Fitting a nanobody to a helix and strand of PduH

This site on the Streptococcus protein PduH poses a problem of mixed chemistry. A helix lies beside a strand, and together with the neighboring loops they present hydrocarbon, aromatic rings, charged groups and polar backbone close together. A binder has to cover the nonpolar surface while compensating any polar group that it strips of water. All structures and binding effects described here are computed predictions, not experimental findings.

The target sequence is: MELAYTRKPTIRLIATDNAPADKVAQIGYGIEEEGIPFSLVSPDELSDPVSLAHVAATQSQLLVGIACDGRDAVLHYRNLPLEKFIYRIKDYSAIPDHVLRLFGSNAARLVKGVPFKKSDLLETSF

The starting nanobody is: QVQLQESGGGLVQAGDSLRLSCAASGRVSKHFVMGWFRQAPGKEREFVAGIHLATGRTHYADFVKGRFTISRDNVKNTVYLQMNSLKPEDTAVYYCAAGYLSYDWGDEDDYTYWGQGTQVTVSS

Computed backbone of the complex, before any changes:
């Protein structure tokens, strides 16, 4: 048994091996900027990014998950239907870093229950 | 499935410099942070320095005060800790560690892979 056996409540990020690591890091910095902890892992099984984001949300005690594959970044929430992701950025490797930080910030804001930051570059499923 | 091997430890005099190396083999992810922790006898293990392999972003413990520099060679999958102006209180076993990016560089639970450690002894 490890000395610190308790599970830390974090936003869960799942990143595939081909996800651009520098861009994934920008999303993480946006979460950090809002003062909410996150953890990054690789997926157990590959799937589409919306499904992976929902899996991440189910693994999170904070109920919020993000998935990043080689093309898309998706923000999801545990209690939403699979297809009802909150935000997606397609081709996020081409997106300015401040928008990626804003995306990460919105994951933390979902945890806090405060209003999202708006950007036309964030696709919604609603 | 990542193995870490430290080298470069030894006995030196106060004020000397020493360079530690950590060679990583296996499936090293660019999403990893690699870092150094140290443990002196009778003390808890503490974070020294870390580097994010993809971006080169670094973080240092406050006690380092610019004396240590972490760097990487992604071709060799090797991380280095250059330790200058060594003091007797730097005497410890130094461990290389690797894990996925996290918000807390010093949280040992985020580091999945660990080396066996290399002894650094600084005499006065």
């Amino acid at each position: 048994m490890e000395l610190a056996y308790t599970r830390k409540p974090t936003i869960r990020l799942i990143a595939t091996d081909n996800a651009p690591a520098d861009k994934v890091a920008q999303i993480g910095y946006g979460i950090e900027e809002e003062g909410i902890p996150f953890s990054l892992v690789s997926p157990d099984e590959l799937s589409d990014p919306v499904s992976l984001a929902h899996v991440a949300a189910t693994q999170s005690q904070l109920l919020v998950g993000i998935a990043c594959d080689g093309r898309d970044a998706v923000l999801h929430y545990r209690n939403l239907p699979l297809e009802k992701f909150i935000y997606r950025i397609k081709d996020y490797s081409a997106i300015p870093d401040h928008v990626l930080r804003l995306f990460g910030s919105n994951a933390a804001r979902l945890v806090k229950g405060v209003p999202f930051k708006k950007s036309d570059l964030l696709e919604t499923s609603f | 499935q990542v193995q870490l091997q430290e080298s470069g430890g030894g006995l030196v005099q106060a004020g000397d410099s020493l360079r530690l190396s950590c060679a990583a083999s296996g499936r090293v992810s660019k999403h990893f942070v690699m870092g150094w922790f140290r443990q002196a006898p009778g003390k808890e293990r503490e974070f020294v320095a870390g580097i994010h392999l993809a971006t080169g972003r670094t973080h240092y413990a406050d006690f380092v005060k610019g004396r240590f520099t972490i760097s990487r060679d992604n071709v060799k999958n090797t991380v280095y800790l250059q330790m200058n102006s060594l003091k007797p209180e730097d005497t410890a076993v130094y461990y290389c560690a690797a894990g996925y990016l996290s918000y807390d560089w010093g949280d040992e639970d985020d580091y999945t892979y660990w080396g066996q450690g290399t002894q650094v002894t600084v005499s006065s």

Numbering runs sequentially along each chain and follows no antibody scheme. At the start, the binder's CDR1 places H31 against target A19, A21, V24 and L40, with hydrogen bonds to the backbone of T16 and A19. CDR2 meets the helix through binder A54, T55 and R57, while CDR3 reaches the strand region through binder Y100, L101 and Y103. This design is the current lead to begin with, and each mutant is built on and compared with the lead of the moment.

The first mutant, R57→G, removes a CDR2 side chain that lies against target Y29 and forms a salt bridge with target E32. Following this substitution, predicted binding is reduced, and R57 stays. The mutant cannot be placed reliably on the target, but glycine could supply neither the packing nor the charge, and it may also loosen the loop.

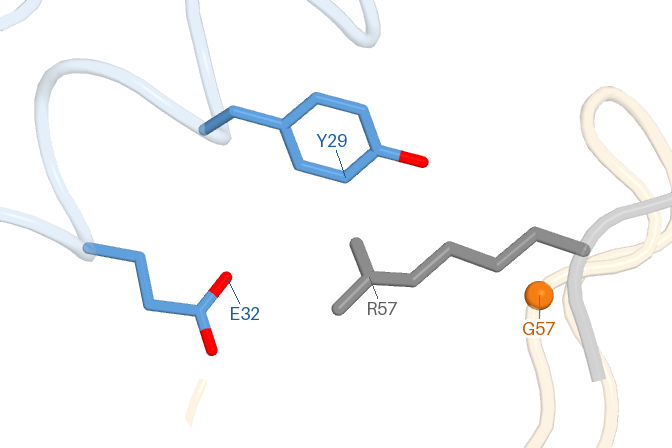
Binder R57→G is shown near target Y29 and E32, with the old side chain in gray, the new residue in orange and target residues in blue. These views use one predicted model apiece and draw its polar contacts as dashes; some don't hold up in repeat predictions, and the text doesn't count them.

Y100→W enlarges a CDR3 residue that rests on target L40 and hydrogen bonds to target S42. Should this substitution be made, recognition of the target is expected to deteriorate, so it is dropped. No dependable bound arrangement emerges. The indole may be too bulky for this spot, and it cannot present the tyrosine's hydroxyl.

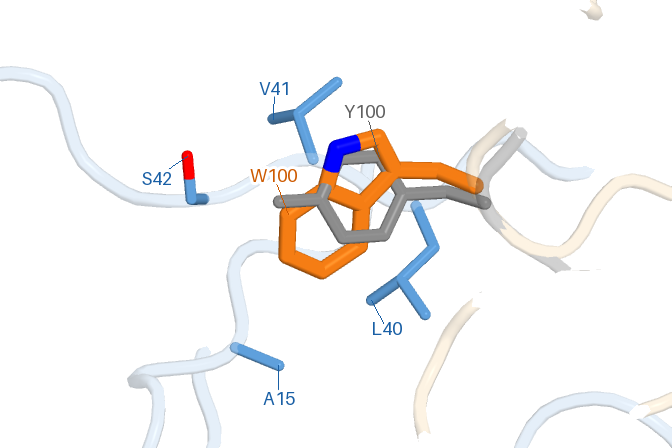
Binder Y100→W is shown with target A15, L40, V41 and S42.

L101→I + D107→A alters CDR3 in two places. Binder L101 sits against target A25 and F38, whereas D107 has no lasting contact at this stage. The pair is likely detrimental to binding relative to the current lead and is not kept. The bound geometry is uncertain. Branching next to the backbone could spoil the fit at 101, but that effect cannot be separated from the loss of the aspartate.

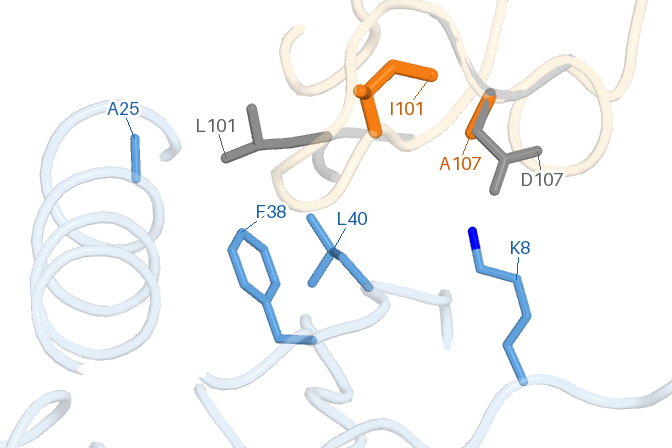
Binder L101→I + D107→A is laid onto the earlier design's pose, beside target K8, A25, F38 and L40.

Y100→M again replaces the tyrosine that touches target L40 and S42. Owing to this substitution, the modelled complex strengthens, and the mutant becomes the current lead. M100 gives up the hydrogen bond to S42 and packs against target L40 and V41. Binder L101 gains a main-chain hydrogen bond with the L40 backbone, and binder K30 now touches target A21 and bonds to the backbone of target A19. A slim, flexible side chain probably lets CDR3 settle against the strand better than either aromatic does.

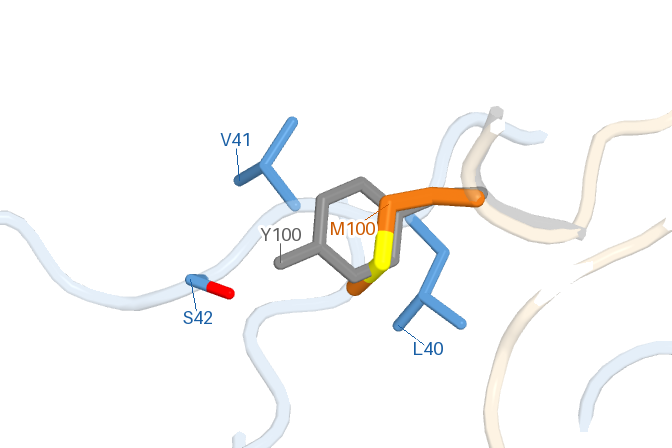
Binder Y100→M is shown with target L40, V41 and S42.

L101→F puts a ring in place of the leucine that contacts target A25 and F38 and pairs with the backbone of target L40. The variant's predicted affinity is about level with the current lead, which stays as it is. F101 keeps F38 and reaches target Y29, but loses A25 and the backbone bond, and the contacts of binder K30 disappear. New aromatic packing may roughly offset those losses.

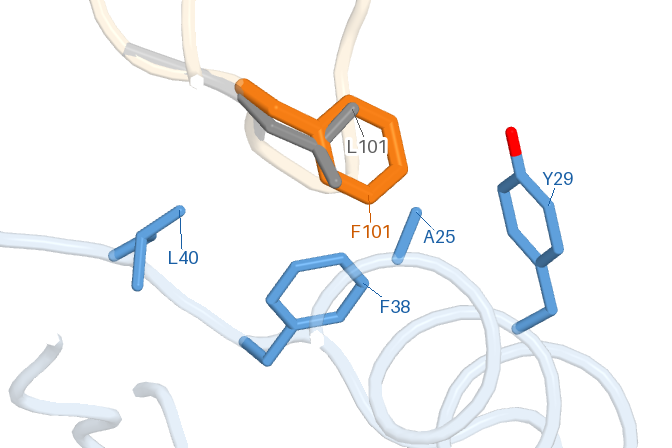
Binder L101→F is shown with target A25, Y29, F38 and L40.

D104→Y + D110→V removes two acids from CDR3. Binder D104 has no persistent partner, while D110 forms a salt bridge with target R7 in the current lead. The computed effect on binding is strongly favorable, and both substitutions are carried forward. Y104 lies against target K8, T10 and P37, and V110 makes no steady contact. Binder D107 moves its salt bridge from target R7 to K8, binder S102 gains a hydrogen bond to the backbone of target F38, and binder K30 lets go of target A19 and A21. A tyrosine ring suits a surface of proline and lysine methylenes, which makes Y104 a plausible contributor, although neither substitution is tested alone.

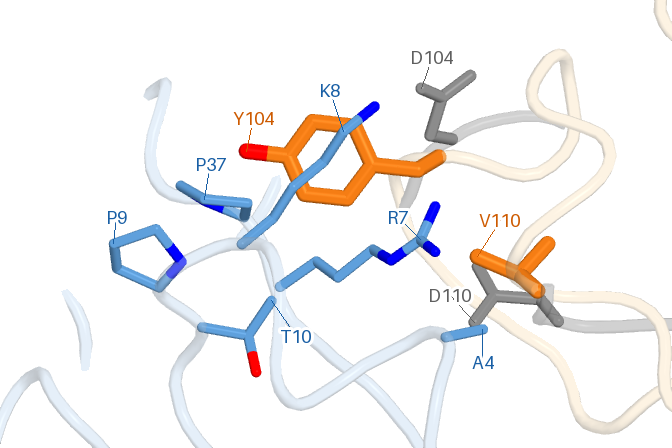
Binder D104→Y + D110→V is shown with target A4, R7, K8, P9, T10 and P37.

L101→F is now made in this new background, where the leucine still touches target A25 and F38 and bonds to the L40 backbone. Following the substitution, modelled binding is reduced, so leucine is retained. The ring keeps A25 and F38 and adds target Y29, but the backbone bond is lost. It may be pushing the loop off the strand, at a cost that the extra packing does not repay.

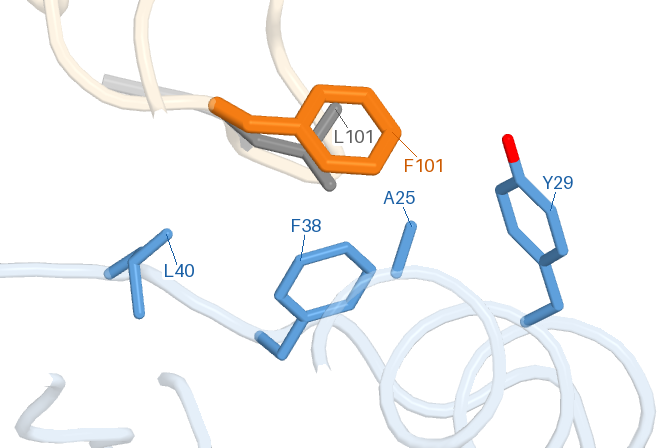
Binder L101→F is drawn beside target A25, Y29, F38 and L40.

S102→N lengthens the CDR3 residue that hydrogen bonds to the backbone of target F38. With asparagine here, recognition of the target is expected to improve, and this mutant becomes the current lead. N102 trades that bond for packing against target S39. Elsewhere, binder A54 picks up target D22 and binder Y104 loses target T10. The amide may fit along the strand better while remaining polar, though these small shifts do not clearly explain the gain.

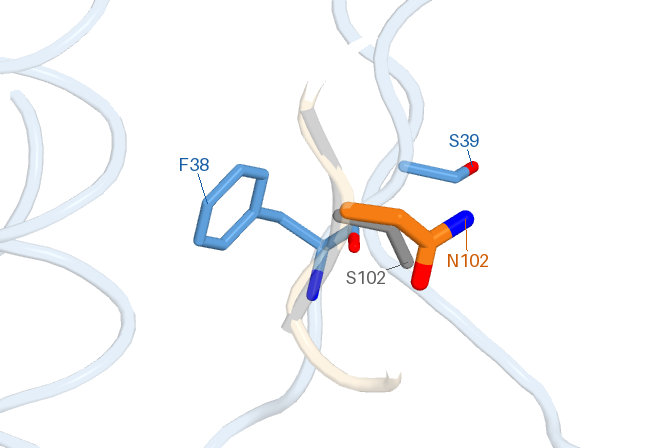
Binder S102→N is shown with target F38 and S39.

K30→W + Y103→V changes CDR1 and CDR3 together. Binder K30 only grazes target A21, while Y103 lies across target E32, P37 and F38 and pairs its backbone with that of F38. The combination is likely very detrimental to binding relative to the current lead and is discarded. The mutant finds no convincing placement. Valine is probably too short to span the surface that tyrosine covers, but the bulky tryptophan could also be responsible.

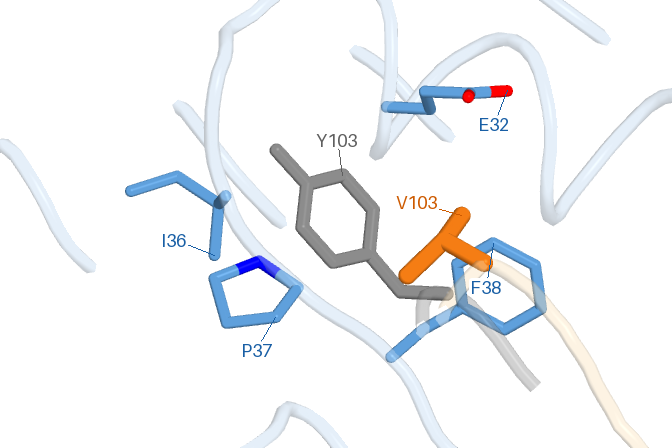
Binder Y103→V is laid onto the earlier design's pose, beside target E32, I36, P37 and F38.

L101→F is next made alongside N102, replacing a leucine that still contacts target A25, F38 and the L40 backbone. Owing to the substitution, the predicted complex weakens, and the current lead stands. F101 preserves all of those interactions and adds target Y29, while binder K30 gains target A21 and binder A54 loses target D22. The contacts do not explain this result. Since the backbone bond survives here, its loss cannot be the whole reason that phenylalanine fails to help.

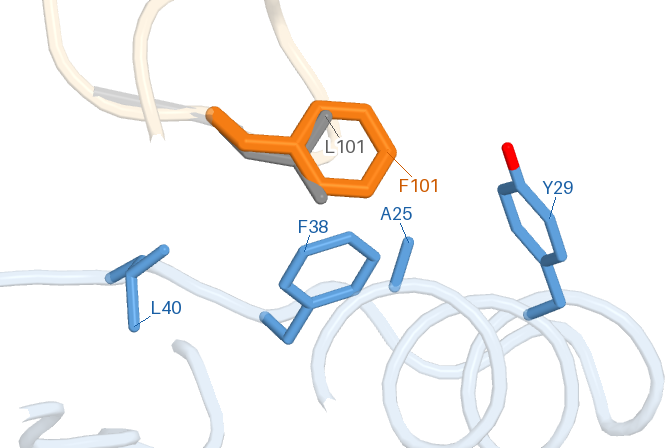
Binder L101→F appears with target A25, Y29, F38 and L40.

R57→Y puts an aromatic in place of the CDR2 arginine that leans on target Y29 and pairs with target E32. This variant shows a large loss of predicted affinity and is set aside. Its contacts cannot be assigned with confidence. Tyrosine offers bulk that glycine lacks, yet both lose to arginine, which suggests that a positive charge within reach of E32 matters.

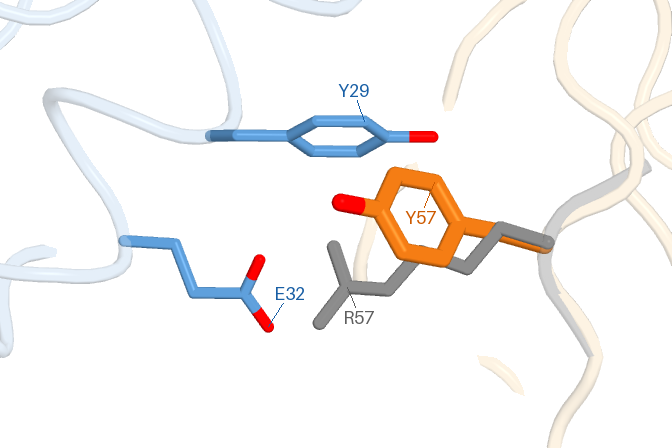
Binder R57→Y is laid onto the earlier design's pose, beside target Y29 and E32.

N102→A trims the CDR3 side chain that rests against target S39 to a methyl group. The computed effect on binding is strongly unfavorable, so N102 remains. There is no trustworthy complex to inspect. Serine and asparagine both support a defined interface, so this position may need a polar group, either to face the strand or to hold the loop in shape.

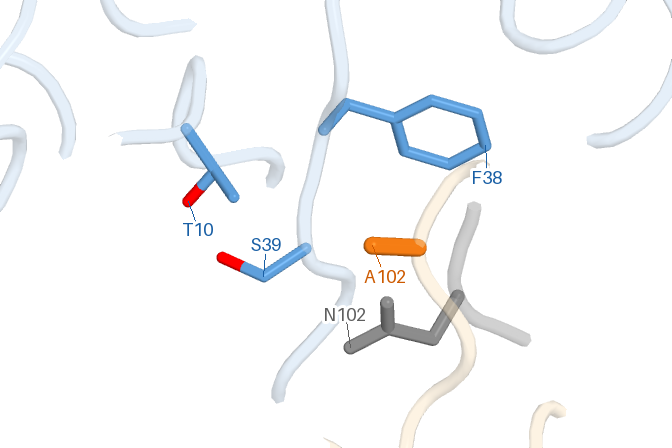
Binder N102→A is shown with target T10, F38 and S39.

T55→R introduces a long cation into CDR2, where the current lead's threonine touches target D22 and hydrogen bonds to target Y29. Following this substitution, predicted binding is sharply reduced, and threonine stays. No reliable binding mode appears. Although D22 offers an opposite charge, arginine may be too large to sit so close to the helix, and it removes the threonine hydroxyl.

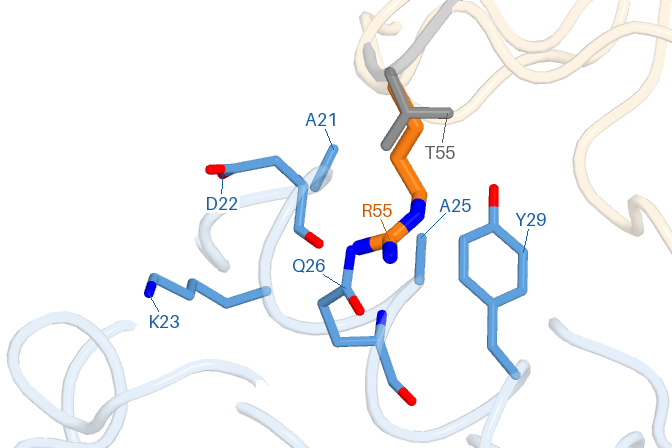
Binder T55→R is laid onto the earlier design's pose, beside target A21, D22, K23, A25, Q26 and Y29.

L101→R places a charge at the CDR3 position that contacts target A25 and F38 and bonds to the L40 backbone. Should it be made, recognition is predicted to deteriorate severely, so the current lead is unchanged. The bound structure is unresolved, but the likely cost is pressing a guanidinium group against nonpolar residues that cannot replace its water.

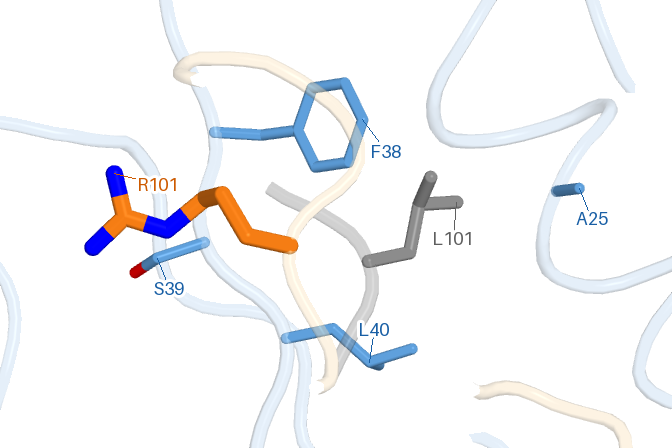
Binder L101→R is laid onto the earlier design's pose, beside target A25, F38, S39 and L40.

Y103→F removes only the hydroxyl from the CDR3 tyrosine that covers target E32, P37 and F38 and pairs with the F38 backbone. Relative to the current lead, this is likely to be highly detrimental to binding, and it is not kept. F103 retains packing with E32 and F38 but exchanges P37 for target Y29 and loses the backbone bond. In CDR2, binder H52 gains a hydrogen bond to Y29, while A54 and T55 lose target D22 and R57 loses its salt bridge to target E32. The hydroxyl has no identified hydrogen bond to the target, but it may orient the ring so that both loops can seat together.

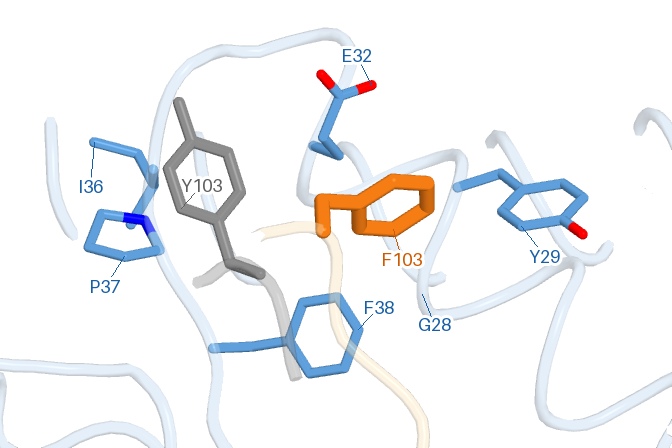
Binder Y103→F is shown with target G28, Y29, E32, I36, P37 and F38.

V28→I + G106→D changes a CDR1 residue and a CDR3 residue, neither in sustained contact with the target. Owing to the pair, the modelled complex strengthens, and this mutant becomes the current lead. Neither new side chain engages the target steadily, so contacts do not account for the gain. An effect on loop shape or overall charge is possible, and neither substitution can be credited separately.

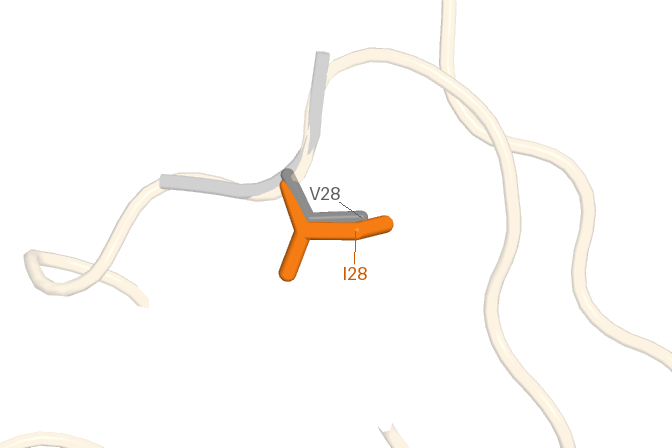
Binder V28→I is shown with no target residue close enough to be drawn.

The best design overall is therefore V28→I + Y100→M + S102→N + D104→Y + G106→D + D110→V. It is predicted to bind far better than the starting nanobody, and its interface is modelled with confidence.

Its sequence is: QVQLQESGGGLVQAGDSLRLSCAASGRISKHFVMGWFRQAPGKEREFVAGIHLATGRTHYADFVKGRFTISRDNVKNTVYLQMNSLKPEDTAVYYCAAGMLNYYWDDEDVYTYWGQGTQVTVSS

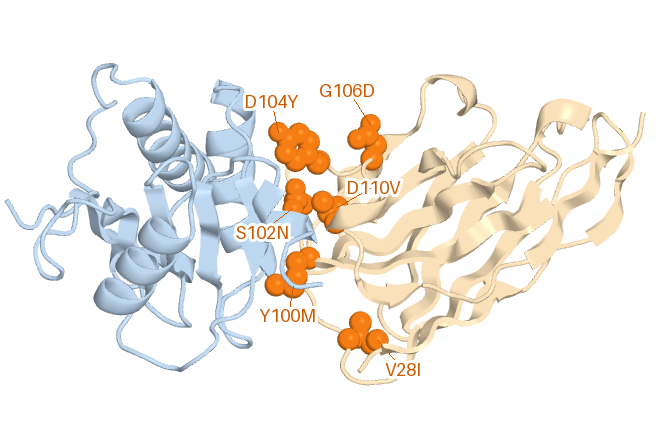
The whole final complex is shown with the target in pale blue, the binder in pale orange and the side chains that differ from the start as orange spheres.

The predictions favor a binder whose CDR3 runs along the target strand, with the backbones of binder 101 and 103 bonded to those of target L40 and F38. Along that stretch they prefer a flexible methionine at 100 against target L40 and V41, leucine at 101 against target A25 and F38, a polar asparagine at 102 beside target S39, and tyrosine at 103 across target E32, I36, P37 and F38. Binder Y104 on target K8 and P37, with binder D107 pairing to K8, extends the interface, although the evidence for Y104 comes from a paired substitution.

On the helix, the predictions favor keeping a small threonine at binder 55 and arginine at 57, opposite target D22, Y29 and E32. Binder H31 and A54 also remain in the interface, but their alternatives are untested. The changes to avoid in the binder are tryptophan at 100, phenylalanine or arginine at 101, alanine at 102, loss of the hydroxyl at 103, arginine at 55 and loss of the charge at 57. Touching more of the target does not by itself improve predicted binding, and residues outside the contact surface can still be worth varying.